# Tuning a minibinder against a Bacillaceae DUF2487 protein

A tryptophan lies on a strand of the target, a DUF2487 domain-containing protein from Bacillaceae, beside a phenylalanine and a proline. Together with the following loop and a long helix, they form the site addressed by a 92-residue helical minibinder. Nothing here has been made or assayed; every structure and every binding effect is a computed prediction.

Target sequence, possibly one domain of the protein: MKYQTADMEMFERSREYIDTVIIPLNAITFEKGVSQAVASYEYLSLLTYELERELKGRIFLAHPVPYSKESGQESKKALLNHWRTFYSEAGFTYIRFLTTDNKWITVSDQEQILWFPSIQTDKMPREAIKQVLDDHTDQIKELLQDAWKTD

Starting binder: MLELIEELEKLAEEMKKYGNEEEIQKFKDKLKELQKKTDDEYIKRLLRYILIEVMQIHNFIIYGIPTEEIFDEFFERLGVLREYYYYYRENQ

The predicted pose of the binder on its target:
Amino acid sequence: MKYQTADMEMFERSREYIDTVIIPLNAITFEKGVSQAVASYEYLSLLTYELERELKGRIFLAHPVPYSKESGQESKKALLNHWRTFYSEAGFTYIRFLTTDNKWITVSDQEQILWFPSIQTDKMPREAIKQVLDDHTDQIKELLQDAWKTD
Amino acid sequence: MLELIEELEKLAEEMKKYGNEEEIQKFKDKLKELQKKTDDEYIKRLLRYILIEVMQIHNFIIYGIPTEEIFDEFFERLGVLREYYYYYRENQ
Repeated sequence: MKYQTADMEMFERSREYIDTVIIPLNAITFEKGVSQAVASYEYLSLLTYELERELKGRIFLAHPVPYSKESGQESKKALLNHWRTFYSEAGFTYIRFLTTDNKWITVSDQEQILWFPSIQTDKMPREAIKQVLDDHTDQIKELLQDAWKTD
Repeated sequence: MLELIEELEKLAEEMKKYGNEEEIQKFKDKLKELQKKTDDEYIKRLLRYILIEVMQIHNFIIYGIPTEEIFDEFFERLGVLREYYYYYRENQ
């Protein structure tokens, strides 16, 4: 399920089966690395769209959470805690934040951060892009399946 | 555990030097062996990130994409693993 009006009727009927939320963390900047931040946004959009397509029956692809690229660790931790609480209170059991920004790795001691190195899709052959996506989606699926088994 | 991490570091240098599928697979196999032998959650997370980085290195080698930046991140992560393990051993 995606954050789109087209999915809302099925989402409401299937709500009890949709216990997992995937939340993209999108950096925004107008200082240094504007192009890299935009490229990372585009890659995260591609990765999450592919993941939702493969796991349609159990996952909700949330509206992205924007943040300032320049934000400090304390600010990032507060943002993470806010949205974790929000989605937990909304009834999601499995909450995962998806990012290409490695600064998130040190923000939380929790397993809920899923970090993947970004790619510049405009500089890569289509086959290489697909292989990276398959590798990343396979890792996310493995982690989710393990979490679903033990809980 | 120390022996496996030292073997992993040796295979990492060989992978960087030769960059072929055999060396990459040897590294992946050793990494999987280490994953099975640890129950420390921080080590498990580091190993997952290392696996992701080596998979991307492998993909970039296959398609002729420059690997210098991802190798730098990979070796940095591997160094964090080694340092954490030495601290972990001192507390055993």

Binder helix 3 supplies most of the starting interface, running from target W115 and L143 to target M124 and E127. Mutations are always in the binder, and each variant is compared with the parent sequence, the best design up to that point.

## 1. R45N and I65M

The R45N/I65M variant is predicted to bind about as strongly as the parent sequence. On helix 3, R45 hydrogen-bonds to the backbone of target D109, whereas the shorter asparagine only grazes Q110 and E111. In the loop after that helix, methionine takes over isoleucine's contact with target M124. The hydrogen bond appears dispensable, and the parent sequence stays.

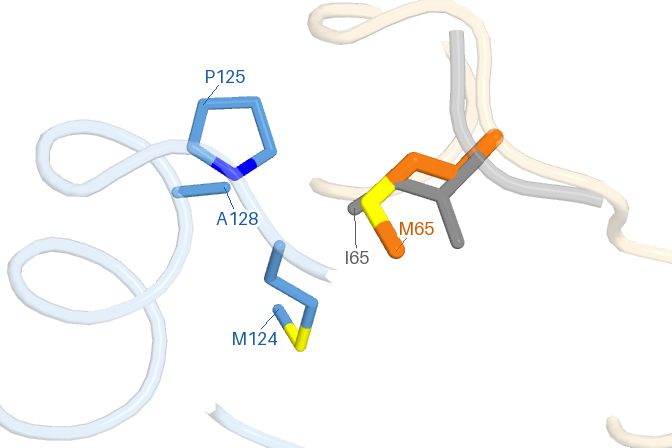
I65M beside target M124, P125 and A128, with the old side chain in gray, the new one in orange and target residues in blue. These views use one predicted model apiece and draw its polar contacts as dashes; only those that persist from model to model count as bonds in the text.

## 2. Q56A and Y63E

For Q56A with Y63E, the computed binding is greatly weakened. In the parent's helix 3, Q56 rests on target P117, and Y63 on E127 and A128. The variant cannot be placed reliably. Alanine may leave a gap and glutamate may be repelled by E127, but the effects cannot be separated. Neither mutation is kept.

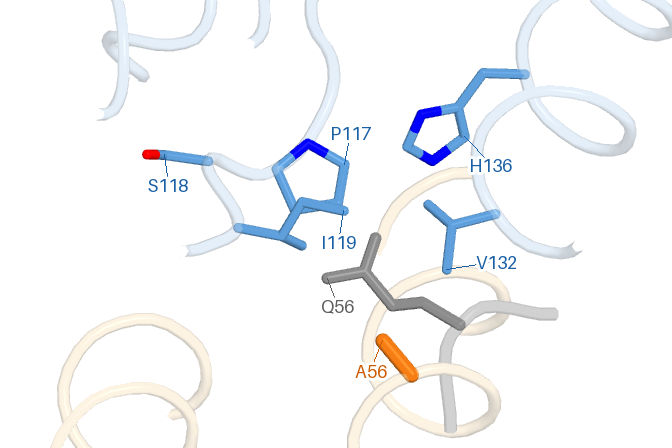
Q56A near target P117, I119 and V132.

## 3. M55T and N59H

The binder with M55T and N59H is predicted to underperform the parent sequence. M55 and N59, a turn apart on helix 3, lie against target D135 and Q131, respectively. The variant's placement is uncertain, so short reach at 55 and a poorly fitting ring at 59 remain guesses. Both are dropped.

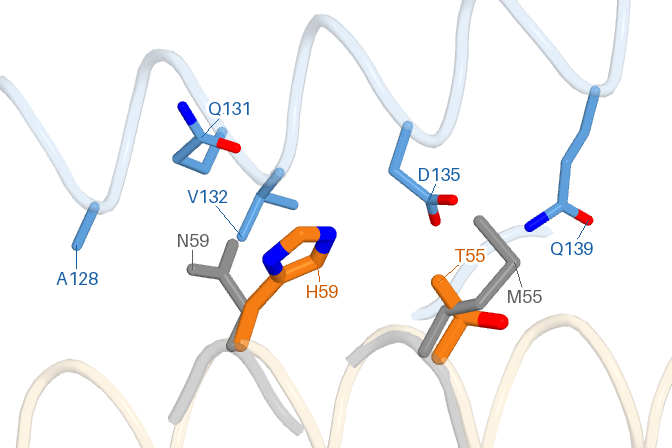
M55T and N59H alongside target Q131, V132 and D135.

## 4. R48Y and I70V

R48Y with I70V brings a large loss in predicted target engagement. R48 on helix 3 leans on target L143, and I70 on helix 4 meets P117. One mutation stiffens a flexible side chain and the other trims a hydrophobic one. With no trustworthy model of the complex, neither can be singled out, and both are discarded.

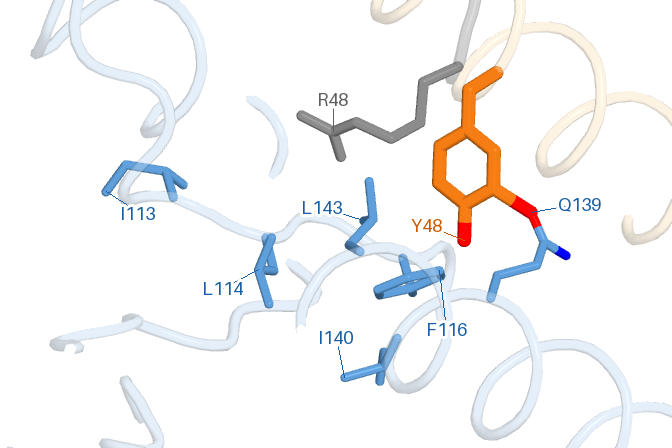
R48Y near target F116, Q139 and L143.

## 5. E53F and E73W

The modelled interaction of the E53F/E73W variant loses strength against the parent sequence. Originally, E53 on helix 3 contacts target W115, while E73 on helix 4 skims N102 and W115. The variant docks differently: F53 finds no lasting partner, and W73 meets target T106. The added rings may not fit around W115 in the original arrangement, which is retained.

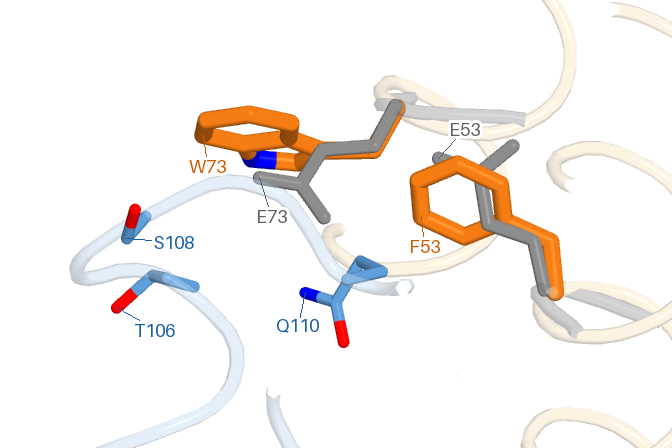
E73W and E53F with target T106, S108 and Q110, the old binder laid onto the new pose.

## 6. Q56L

With Q56L, predicted binding improves on the parent sequence. Glutamine contacts target P117; leucine keeps that contact and also reaches I119 and V132. These form a nonpolar patch between the target's loop and helix, which plausibly suits a branched hydrocarbon better than an amide. Q56L joins the parent sequence.

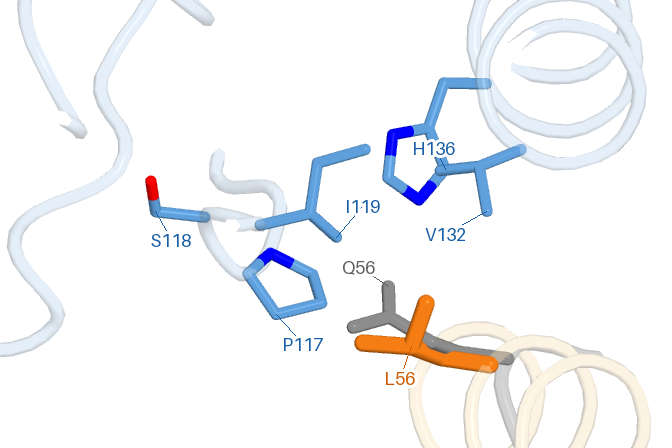
Q56L among target P117, I119 and V132.

## 7. R48F and M55F

The binder carrying R48F and M55F is expected to bind less well than the parent sequence. F48 adds target F116 and Q139 to arginine's contact with L143, and F55 touches D135 and Q139 as methionine does. Nearby contacts grow, including a hydrogen bond from binder Y49 to the target I113 backbone. Further along, however, binder N59 loses Q131 and F60 loses I119. The extra bulk may shift helix 3, and the pair is dropped.

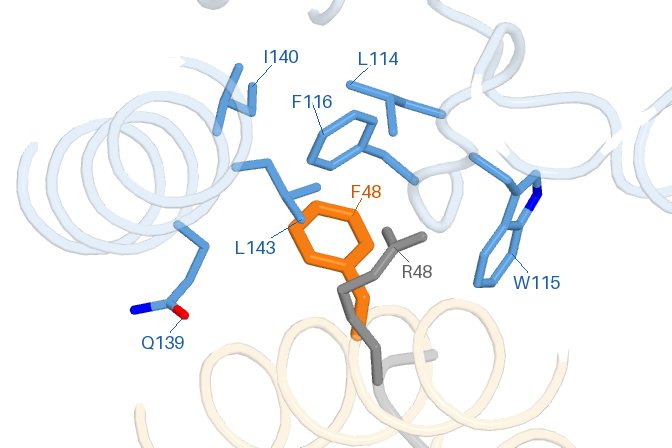
R48F beside target F116, Q139 and L143.

## 8. E41P and E73D

E41P with E73D leaves predicted engagement essentially unchanged. Position 41, early in helix 3, makes no persistent target contact as either residue. Shortening E73 to aspartate removes only faint contacts with target N102 and W115. Little seems to depend on either side chain in this parent sequence, which stays in place.

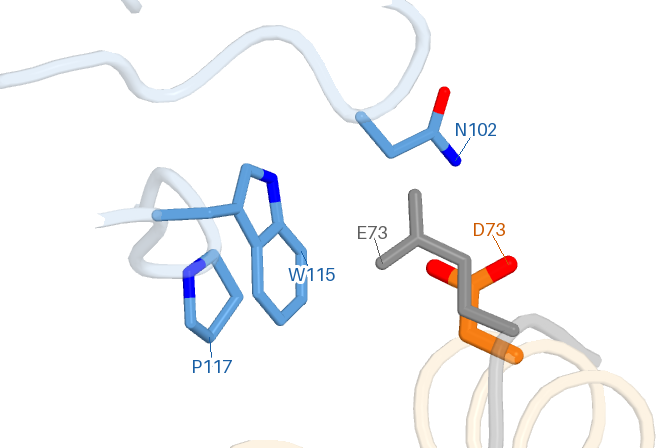
E73D near target N102, W115 and P117.

## 9. I52W

The I52W variant's predicted interaction is far weaker than that of the parent sequence. I52, midway along helix 3, sits against target F116 and P117. Tryptophan leaves P117, spreads over W115, F116, Q139 and L143, and hydrogen-bonds to Q139. Binder E53 and N59 find new partners, but the N59 contact with Q131 and the F60 contact with I119 disappear again. The large ring probably displaces the helix, so its extra contacts do not pay. Isoleucine stays.

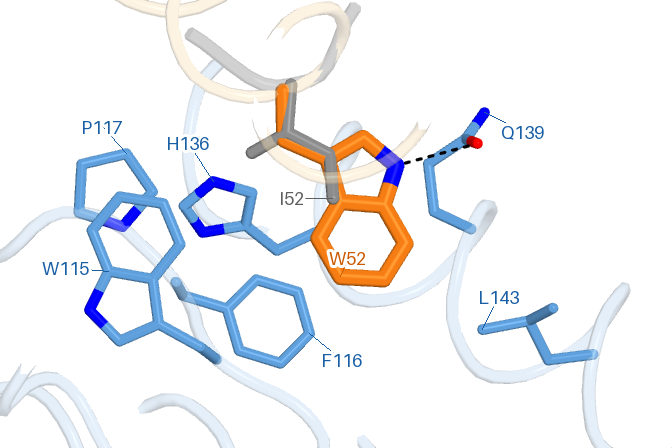
I52W against target W115, F116, Q139 and L143.

## 10. R48Y

For R48Y alone, computed binding falls sharply relative to the parent sequence. Tyrosine touches target L143 just as arginine does, while binder R45 gains a hydrogen bond to the Q110 backbone and I52 reaches Q139. These contacts do not explain the loss. Still, every variant with a ring at 48 has fared worse, suggesting that arginine's flexibility or charge matters. R48 is retained.

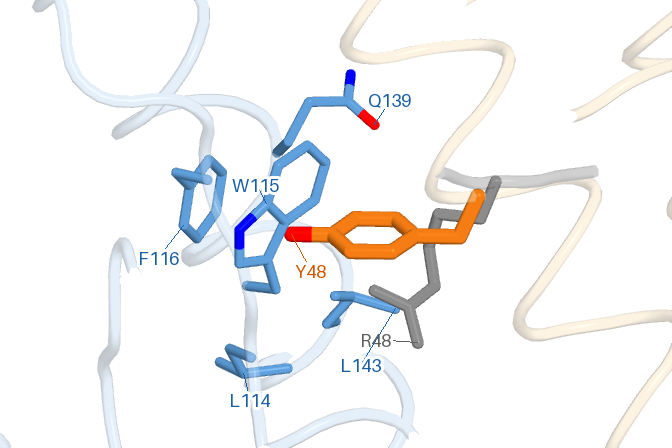
R48Y next to target F116, Q139 and L143.

## 11. N59I and Y63F

The binder with N59I and Y63F is predicted to outbind the parent sequence. Near the end of helix 3, I59 adds target A128 to asparagine's contacts with Q131 and V132. F63 keeps tyrosine's partners, E127 and A128, and gains P125 and Q131. Binder E73 also settles against W115 and hydrogen-bonds to N102. Less polar side chains may fit this end of the target helix more snugly, though neither mutation is isolated. Both carry forward.

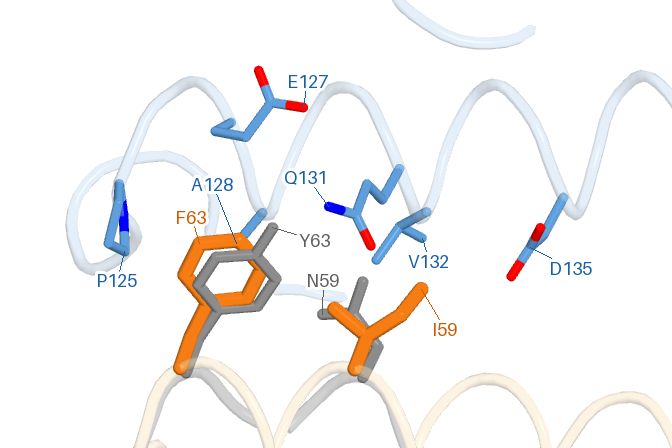
N59I and Y63F along target P125, E127, A128, Q131 and V132.

## 12. L56F

L56F causes a large drop in modelled engagement. Leucine nestles among target P117, I119 and V132, whereas the phenylalanine variant has no dependable docking arrangement. Both residues are hydrophobic, so size or shape is the likely problem. L56 stays.

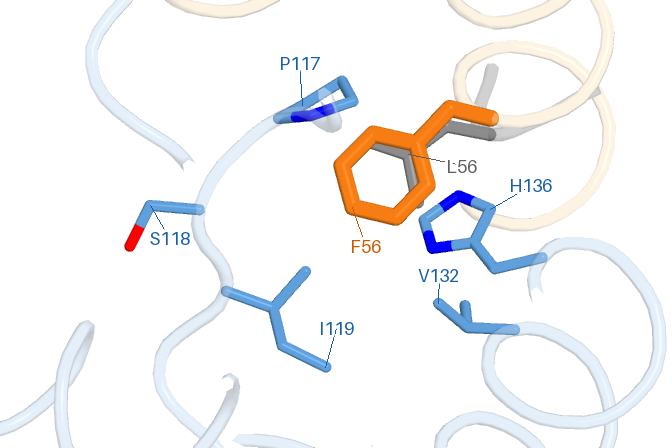
L56F by target P117, I119 and V132.

## 13. M55R and R77L

The predicted interaction of the M55R/R77L variant gains strength over the parent sequence. Where methionine simply lies against target D135, R55 forms a salt bridge. On helix 4, R77 only brushes N102, I105 and W115, while L77 sits against the W115 ring. Binder Y42 and Y49 gain hydrogen bonds to the backbones of target I105 and I113, respectively. Binder E53 moves from W115 to P117, I59 loses A128, and F63 loses P125. Each mutation matches its partner's chemistry, so either or both may help, and both are kept.

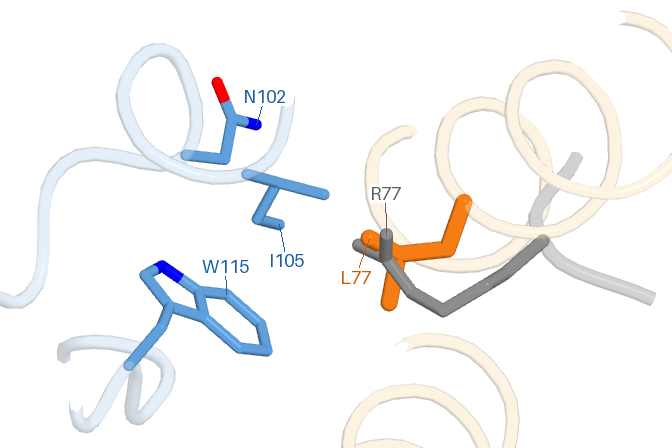
R77L beside target N102, I105 and W115.

## 14. Y42L and Y49F

With Y42L and Y49F, computed binding weakens relative to the parent sequence. Both helix 3 positions lose their hydrogen bonds to the target backbone. L42 hardly reaches target I105, although F49 still contacts I105 and W115. Binder R45 and L46 gain contacts, but E73 loses its hydrogen bond to N102 and V80 leaves T106. The tyrosine hydroxyls may anchor this end of the interface, and both remain.

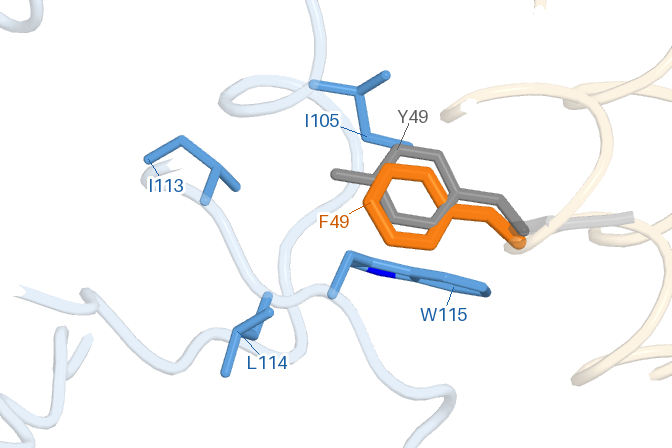
Y49F near target I105, I113 and W115.

## 15. Y88V

The binder with Y88V matches the parent sequence in predicted binding. Position 88 lies late in helix 4, and neither residue holds a contact with the target, which probably explains the indifference. The mutation is not adopted.

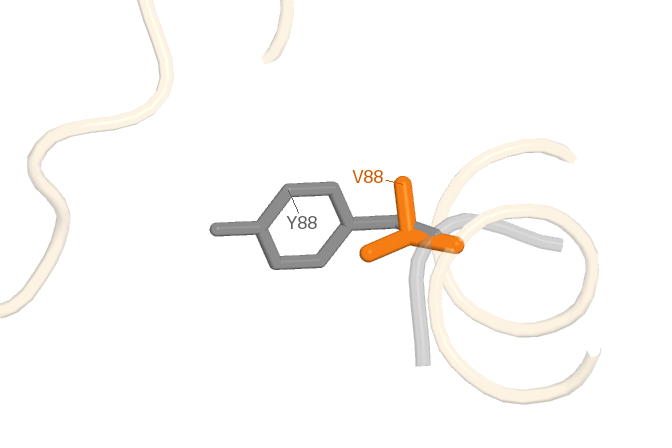
Y88V, with no target residue close enough to draw.

## 16. Y49F and E73Q

Y49F with E73Q lowers predicted target engagement. F49 again keeps target I105 and W115 but cannot hydrogen-bond to the I113 backbone. Q73 stays against W115 and loses glutamate's hydrogen bond to N102, while binder R45 gains E111. Both Y49F variants lose these same hydrogen bonds, so either could be responsible. The parent sequence stands.

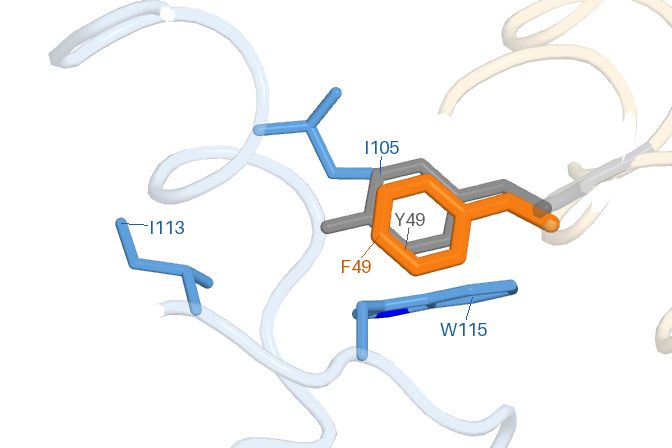
Y49F with target I105, I113 and W115.

## 17. L31A

The L31A variant keeps roughly the predicted binding strength of the parent sequence. Position 31, on helix 2, has no stable target contact before or after. Binder I52 picks up target Q139 and E76 forms a salt bridge with K103, without evident benefit. L31A is not carried forward.

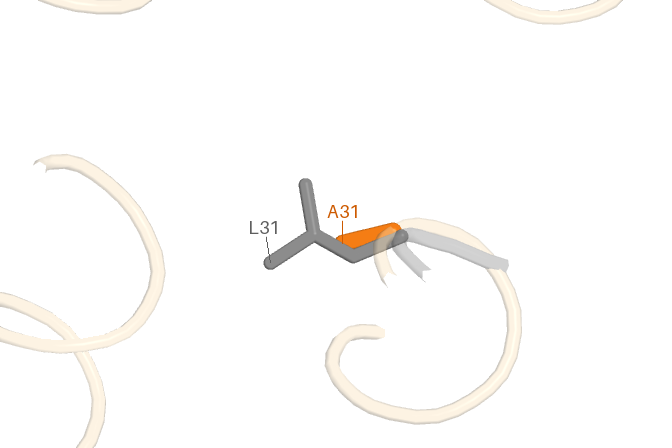
L31A, with no target residue within drawing range.

## What this target wants

The best design is variant 13, carrying M55R, Q56L, N59I, Y63F and R77L. It is predicted to bind far better than the starting binder, with a confidently modelled interface.

Final binder: MLELIEELEKLAEEMKKYGNEEEIQKFKDKLKELQKKTDDEYIKRLLRYILIEVRLIHIFIIFGIPTEEIFDEFFELLGVLREYYYYYRENQ

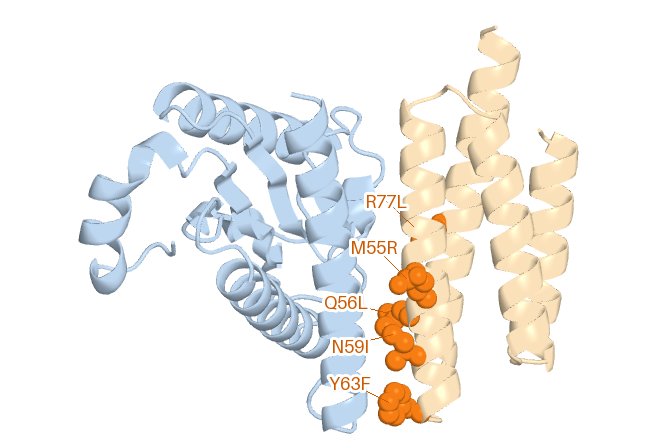
The final complex, with the target in pale blue, the binder in pale orange and side chains that differ from the start as orange spheres.

The predictions favor medium-sized aliphatic residues at the center of helix 3: I52 against target F116 and P117, and L56 among P117, I119 and V132. Binder I59, F60, F63 and I65 extend this nonpolar face toward target M124, A128 and Q131, while L77 on helix 4 covers W115.

Around that core, the favored design offers matched polar groups: R55 for target D135, Y42 and Y49 for the exposed backbone, and E73 for N102. Support for these, and for I59, F63 and L77, comes from paired mutations. Position 48, beside target L143, does best as arginine.

The clearest things to avoid are tyrosine at 48, tryptophan at 52 and phenylalanine at 56, each of which alone sharply lowers predicted binding. On this surface, the models favor a side chain that fits over a larger one that touches more of the target.